# Designing a minibinder against an AP2/ERF domain-containing protein

A tyrosine sits on one helix of the target, among hydrophobic and positively charged side chains, near a set of strands. The target is an AP2/ERF domain-containing protein from Enterobacteriaceae, and the binder is a 63-residue minibinder that lays two helices across this site. All structures and binding outcomes here are computer predictions, with no assay behind them.

Target sequence: MHRVNNLKNVREHKKYPNLKAGRKAFNNMFDRTLYNPDYADVTISDEFSNLTSFLDWHEQNYHEVEESKKWQLDKDILTPGSREYSPQNCMYVPPEVNQLFKSTKPGKYMKGVEASGKKFKAYCSVDGKKIFLGIYHTELEAHKEYLKWRKARLIYLSIKYKTHPKLSTALLKHANKL

Starting binder: NLEELREELAEAAEEFQDAIDKLIKAYEEGDKDYDNAAEIFHDASEKLIEVLEELEEAEEEEQ

Predicted starting complex, target first:
Amino acid sequence: MHRVNNLKNVREHKKYPNLKAGRKAFNNMFDRTLYNPDYADVTISDEFSNLTSFLDWHEQNYHEVEESKKWQLDKDILTPGSREYSPQNCMYVPPEVNQLFKSTKPGKYMKGVEASGKKFKAYCSVDGKKIFLGIYHTELEAHKEYLKWRKARLIYLSIKYKTHPKLSTALLKHANKL
Amino acid sequence: NLEELREELAEAAEEFQDAIDKLIKAYEEGDKDYDNAAEIFHDASEKLIEVLEELEEAEEEEQ
Repeated sequence: MHRVNNLKNVREHKKYPNLKAGRKAFNNMFDRTLYNPDYADVTISDEFSNLTSFLDWHEQNYHEVEESKKWQLDKDILTPGSREYSPQNCMYVPPEVNQLFKSTKPGKYMKGVEASGKKFKAYCSVDGKKIFLGIYHTELEAHKEYLKWRKARLIYLSIKYKTHPKLSTALLKHANKL
Repeated sequence: NLEELREELAEAAEEFQDAIDKLIKAYEEGDKDYDNAAEIFHDASEKLIEVLEELEEAEEEEQ
């Protein structure tokens, strides 16, 4: 798909009150697919490849939290496993939600687990801080504790963002898979 | 009843966030109250999950 940058005159700029955020999201979407190897197989729909078409969608979907926490464009939470940026696959999510869905490199043990001698520690990450959840006899026990935290966190966030039904419903759907 | 379960869910969510805040504070202060904060967090996590499951079961019965 080819990129169309078709927003050139000042009158068209006034159609987009959140133009700065929208242009940044548009550019970041293309930069990821062009330069990030993890995105090499990700495509961009015709609608999202055209700046004004993207901005029309952006203005209907963008939210900014009062404390300057900007919501981020995401293609994976609404439609897990998707390899395309499109109006059907994407939504804006707050940073704390995006953090919860960041890919991590595979480790030696299941997610949220570290060895501790012959036992296993469970941990999670909140606000960039590594939080110890307990120590257990088996890797599976430690992993189940991590999954309890993840499920509880998803439920909590679904309630916190209940005024955004698309996000809230998606978060609850993810929680119920656990 | 559904209204009571929705109120319980909101309360459980608040307790869960309070437990996280306490656990972060204990982490920053270097383990003084860490074991207690971890226990409160485990209990808050289980309560939130249990109340949601009860609400979802009650909602399905109303269908």

That tyrosine is Tyr156. Every residue numbered above 100 belongs to the target, and all others belong to the binder. Each round mutates the template, the best design so far, and is judged against it.

## Round 1: Ile20Ser/Ile49Tyr

Ile20, on the first helix, grazes Val126 and Arg153. Ile49, on the second, packs against Lys151 and Ala152. What happens when one shrinks and the other becomes aromatic?

Result: The modelled interface deteriorates sharply, and no reliable pose emerges. Tyrosine may crowd the target helix, or serine may remove hydrophobic support; the pairing leaves this open.

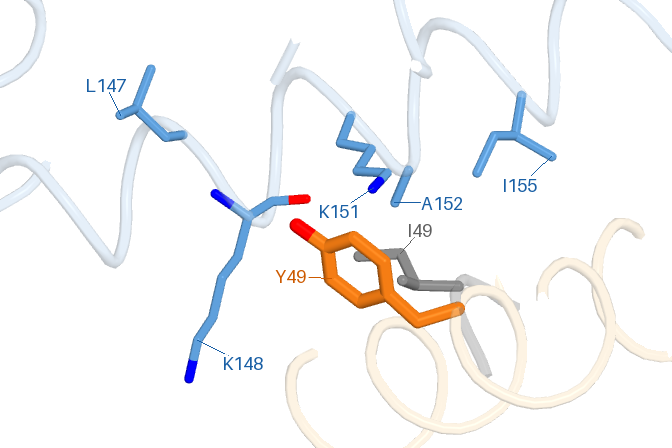
Ile49Tyr beside Lys148, Lys151 and Ala152, with the old side chain gray, the new one orange and target residues blue. Each close-up shows one of several predicted models, with close polar atoms joined by dashes; the discussion ignores those that don't recur across predictions.

## Round 2: Ile24Leu

Ile24 rests on Val126 and Lys129 in the target's strands. Does moving its branch point matter?

Result: The mutation is predicted to be helpful and enters the template. Leu24 touches Val126 but no longer Lys129, which does not explain the gain. Leucine's greater preference for helices may contribute.

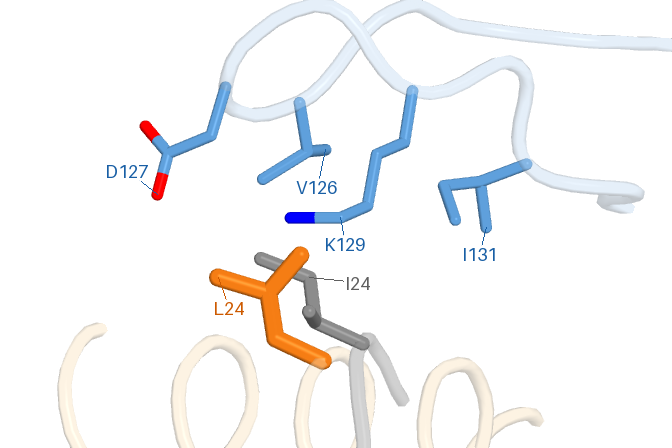
Ile24Leu with Val126, Lys129 and Ile131.

## Round 3: Ser45Met/Ile49Leu

Ser45 just reaches Ala152, while Ile49 now lies against Lys148, Lys151 and Ala152. How do methionine and leucine fare here?

Result: Together they are predicted to be very harmful, leaving the binder's placement uncertain. Methionine may be a poor match for the charged residues nearby, though it is not tested alone.

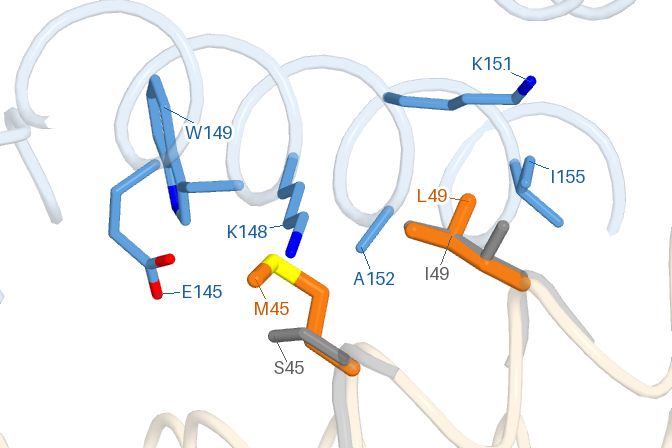
Ser45Met/Ile49Leu in superimposed designs, with Glu145, Lys148, Lys151 and Ala152.

## Round 4: Leu9Gly/Phe16Ala

Leu9 packs on Ile159, and Phe16 on Ala152, Arg153 and Tyr156. What follows from trimming both?

Result: The modelled interface deteriorates. The binder shifts to another pose, where neither small residue keeps a steady target contact. Lost hydrophobic packing is the likely cause, and glycine may also loosen the helix.

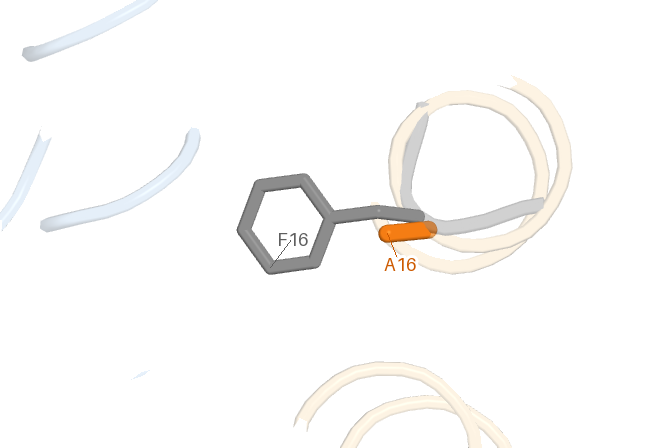
Phe16Ala in superimposed binders, drawn without target residues.

## Round 5: Gln17Trp/Glu46Val

Gln17 packs against Tyr156 and hydrogen-bonds to it, and Glu46 forms a salt bridge with Lys148. Can hydrophobic residues take over?

Result: This pair is predicted to be severely harmful, with no dependable pose. Valine cannot form the salt bridge and tryptophan is far bulkier than glutamine, so either could be responsible.

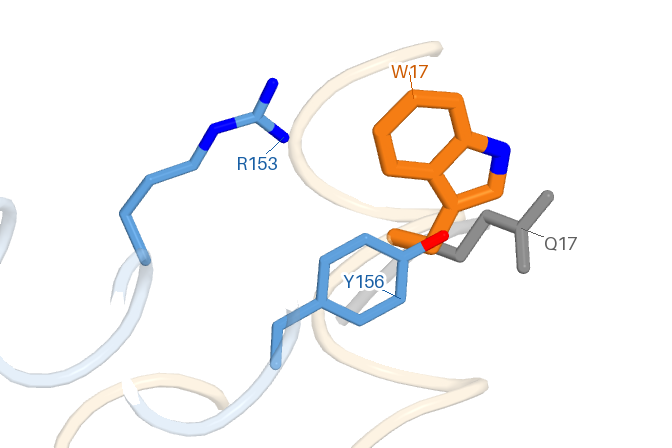
Gln17Trp near Arg153 and Tyr156.

## Round 6: Phe16Met

Phe16 spans Ala152, Arg153 and Tyr156. Can a flexible hydrophobic chain stand in for its ring?

Result: The modelled interface deteriorates greatly. Met16 retains only Tyr156, which Ile20 now touches too. A broad, rigid ring probably fills this spot in a way methionine cannot.

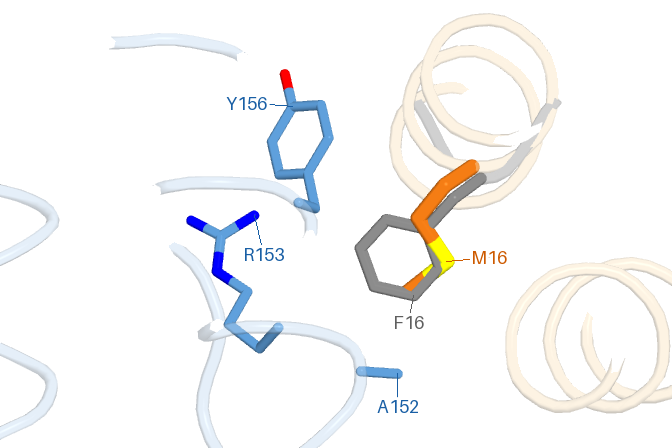
Phe16Met with Ala152, Arg153 and Tyr156.

## Round 7: Phe41Tyr/Ile49Leu

Phe41 packs on Leu133 and Trp149, and Ile49 on Lys148, Lys151 and Ala152. What do an added hydroxyl and a change of branching do?

Result: The pair is predicted to be harmless but brings no gain, so the template stays. Tyr41 keeps its partners, while Leu49 loses Lys148. Elsewhere, Gln17 switches its hydrogen bond to Arg153, and Tyr27 moves from Lys129 to Phe132. Leucine's tolerance here points suspicion in round 3 toward Met45.

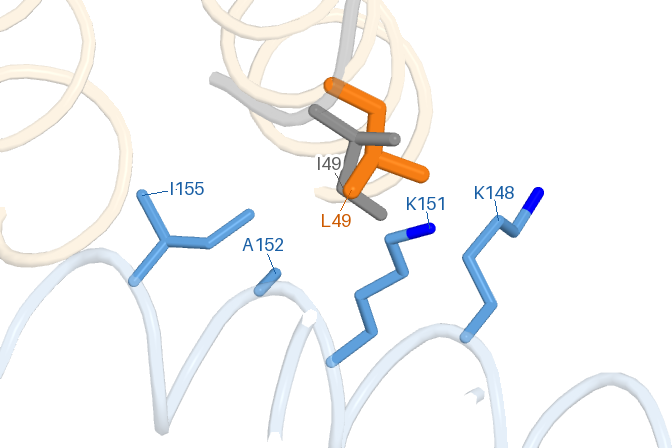
Ile49Leu with Lys148, Lys151 and Ala152.

## Round 8: Tyr34Phe/His42Glu

Tyr34 packs on Phe132 and hydrogen-bonds to its backbone, and His42 hydrogen-bonds to Glu145. What if the first loses its hydroxyl and the second turns acidic?

Result: The modelled interface deteriorates and the pose changes. Phe34 lands on Ile155 and Ile159, while Glu42 packs on Tyr156 and hydrogen-bonds to it. The missing hydroxyl, repulsion from Glu145, or both may disfavor the original placement.

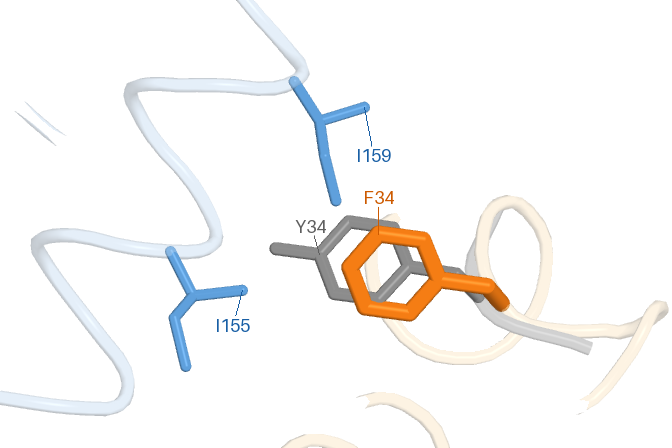
Tyr34Phe in superimposed binders, with Ile155 and Ile159.

## Round 9: Gln17Leu

Gln17 offers Tyr156 both packing and a hydrogen bond. How does a nonpolar residue of similar size compare?

Result: Leucine is predicted to be highly harmful, and the binder finds no convincing pose. This position, near Arg153, seems to need a polar tip or a chain that stays slender along its length.

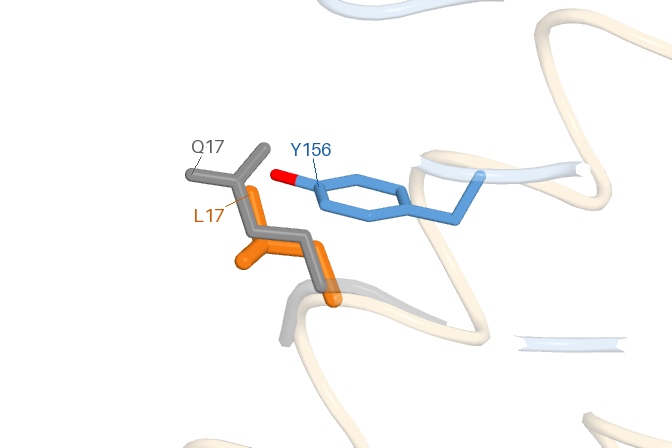
Gln17Leu beside Tyr156.

## Round 10: Tyr27Leu/Tyr34Asn

Tyr27 lies on Lys129 and Ile131, and Tyr34 grips Phe132 by packing and a backbone hydrogen bond. Can smaller residues serve along these strands?

Result: The modelled interface deteriorates badly. Leu27 keeps only Lys129 and Asn34 merely brushes Phe132, although His42 gains Lys148. The replacements probably lack the reach and flat surface of the rings.

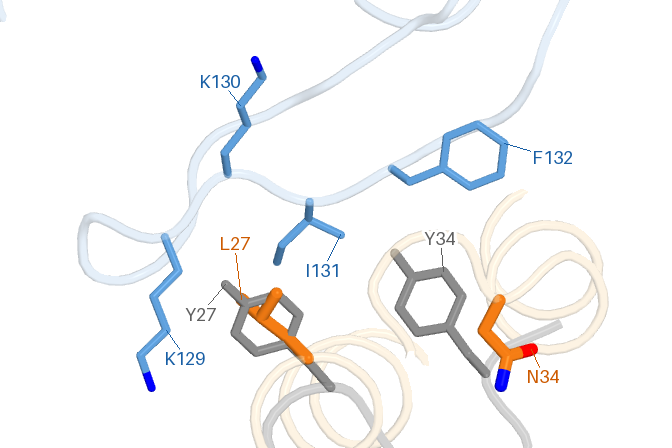
Tyr27Leu/Tyr34Asn with Lys129, Ile131 and Phe132.

## Round 11: Tyr34Met/Phe41Tyr

Tyr34 engages Phe132, and Phe41 sits against Leu133 and Trp149. What if methionine replaces the first and tyrosine the second?

Result: The combination is predicted to be very harmful, and no trustworthy pose remains. Since Tyr41 is tolerated in round 7, the likelier cause is Met34, which has neither ring nor hydroxyl.

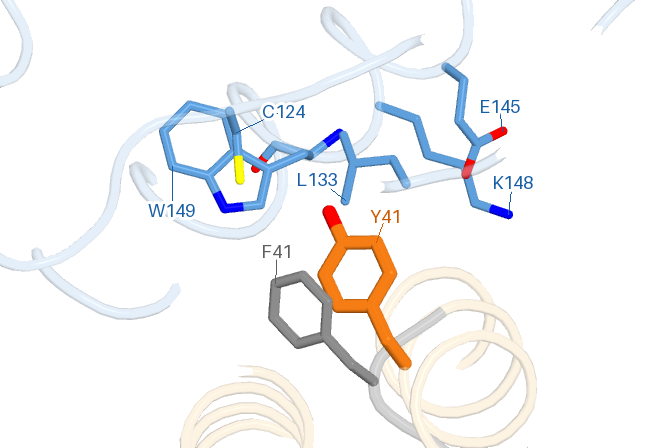
Phe41Tyr with Leu133, Glu145 and Trp149.

## Round 12: Ser45Arg/Leu52Tyr

Ser45 makes only glancing contact with Ala152, and Leu52 packs on Ile155 and Leu172. How does the site respond to larger residues at both?

Result: The modelled interface improves, and both mutations join the template. Arg45 forms a salt bridge with Glu145 and packs on Lys148 and Ala152. Tyr52 keeps leucine's partners and adds packing and a hydrogen bond with Asn176. Meanwhile, Phe16 and Ile20 reach Trp149, as Leu23 and Tyr27 release Ile131.

Either mutation could drive the gain. Arginine's fit suggests that Met45 lacks the right chemistry rather than enough room.

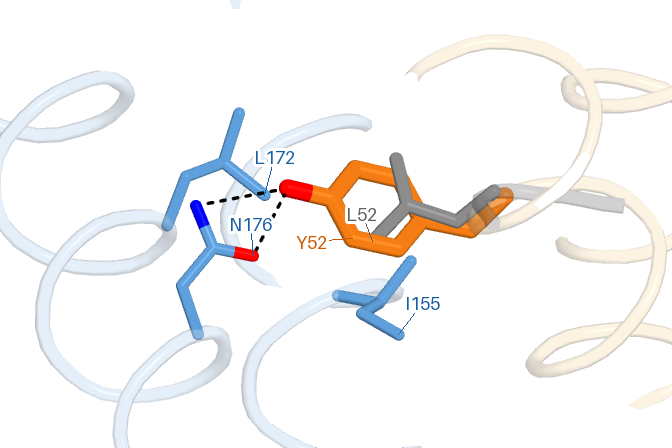
Leu52Tyr with Ile155, Leu172 and Asn176.

## Round 13: Ala13Phe/Tyr52Phe

Ala13 sits against Ile159. Tyr52 packs on Ile155, Leu172 and Asn176, hydrogen-bonding to the last. Does phenylalanine suit these positions?

Result: The modelled interface deteriorates steeply, with the pose left unresolved. A ring may not fit where alanine does, and Phe52 cannot make the hydrogen bond. The two effects cannot be separated.

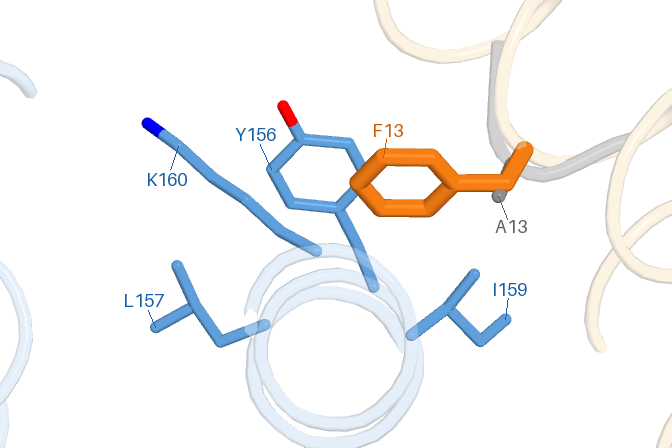
Ala13Phe in superimposed designs, with Tyr156, Ile159 and Lys160.

## Round 14: Leu9Phe

Leu9 touches Ile159 near the start of the first helix. What does a larger hydrophobic group do?

Result: It is predicted to be strongly harmful. Phe9 reaches Ile155 as well as Ile159, and Leu23 regains Ile131, but Phe16 and Ile20 lose Trp149. The ring may nudge the helix out of place, though the contacts hardly explain so large a drop.

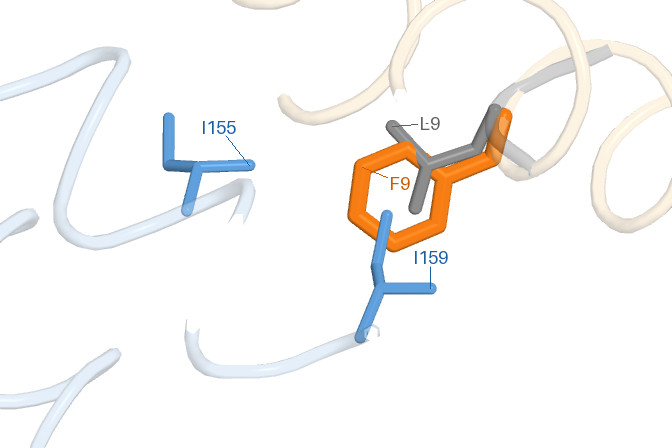
Leu9Phe with Ile155 and Ile159.

## Round 15: Gln17Lys

Gln17 now hydrogen-bonds to both Arg153 and Tyr156, and packs on the latter. How does lysine compare?

Result: The modelled interface is essentially unchanged, and the template keeps glutamine. Lys17 packs on Tyr156 without either hydrogen bond, so those bonds appear dispensable. Set beside leucine, this suggests a preference for a slender chain with a polar end.

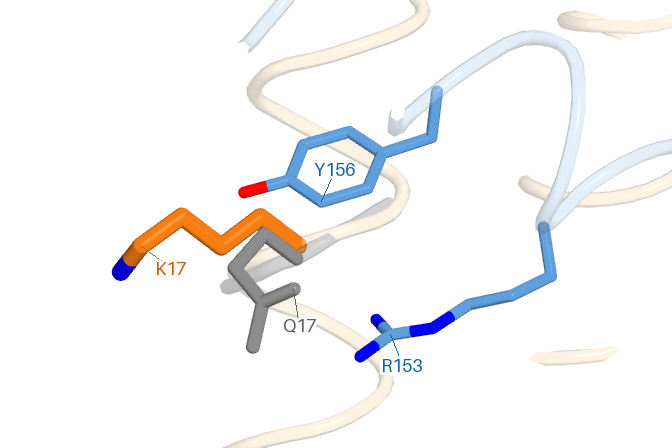
Gln17Lys with Arg153 and Tyr156.

## Round 16: Glu14Gln/Leu24Ile

Glu14 has no stable target contact, and Leu24 now rests on Lys129 and Ile131. What comes of removing the charge and restoring isoleucine?

Result: These mutations are predicted to be harmless, though neither is adopted. Gln14 remains off the interface and Ile24 keeps the same partners. Leucine's earlier advantage may depend on its surroundings, or be masked by the other mutation.

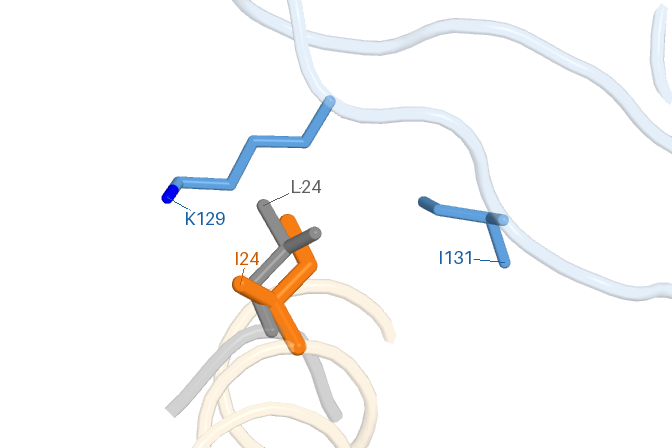
Leu24Ile with Lys129 and Ile131.

## Round 17: Phe41Tyr/Glu56Val

Phe41 packs on Leu133 and Trp149, while Glu56 now only skims Asn176. What do tyrosine and valine do in this template?

Result: The modelled interface improves, and both are kept. Tyr41 holds the same partners, and Val56 makes no lasting target contact. Leu23 regains Ile131 and Tyr27 meets Phe132, while Phe16 and Ile20 leave Trp149 and Gln17 loses its hydrogen bond to Tyr156. Arg45 also sits close to the like-charged Lys148. These shifts give no clear explanation, and neither mutation can take sole credit.

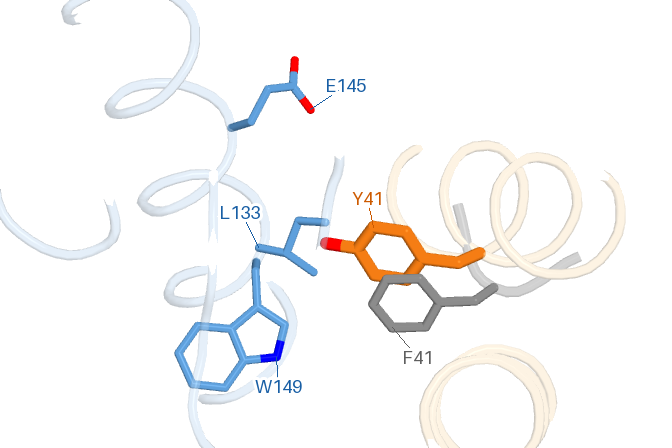
Phe41Tyr with Leu133, Glu145 and Trp149.

## The final design

The best design is that of round 17, carrying Ile24Leu/Phe41Tyr/Ser45Arg/Leu52Tyr/Glu56Val. Its interface is modelled with confidence and is predicted to be far better than the starting one.

Final binder: NLEELREELAEAAEEFQDAIDKLLKAYEEGDKDYDNAAEIYHDAREKLIEVYEELVEAEEEEQ

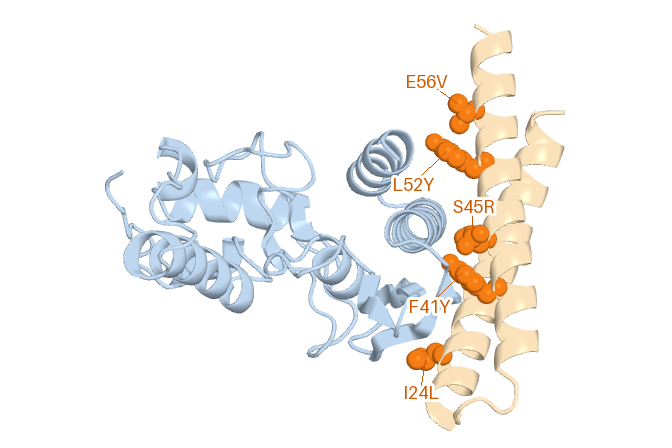
The final complex, with the target pale blue, the binder pale orange and side chains that differ from the start as orange spheres.

## What this target wants from a binder

Against the helix bearing Tyr156, the predictions favor an aromatic ring at binder position 16 and a slender, polar-tipped glutamine or lysine at 17. Leu9 and Ala13 suit Ile159, while Leu48 and isoleucine or leucine at 49 cover Ala152 and its neighbors.

Along the strands, they favor leucine or isoleucine at 24, tyrosine at 34 against Phe132, and phenylalanine or tyrosine at 41 against Leu133 and Trp149. Arg45, paired with Glu145, and Tyr52, reaching Asn176, are favored together. Glu28 and Glu53 form salt bridges with Lys129 and Lys151, but their value is untested.

The clearest things to avoid, each predicted to be harmful alone, are phenylalanine at 9, methionine at 16 and leucine at 17. Evidence from paired mutations also cautions against replacing Tyr34, enlarging Ala13, or placing methionine at 45 or tyrosine at 49.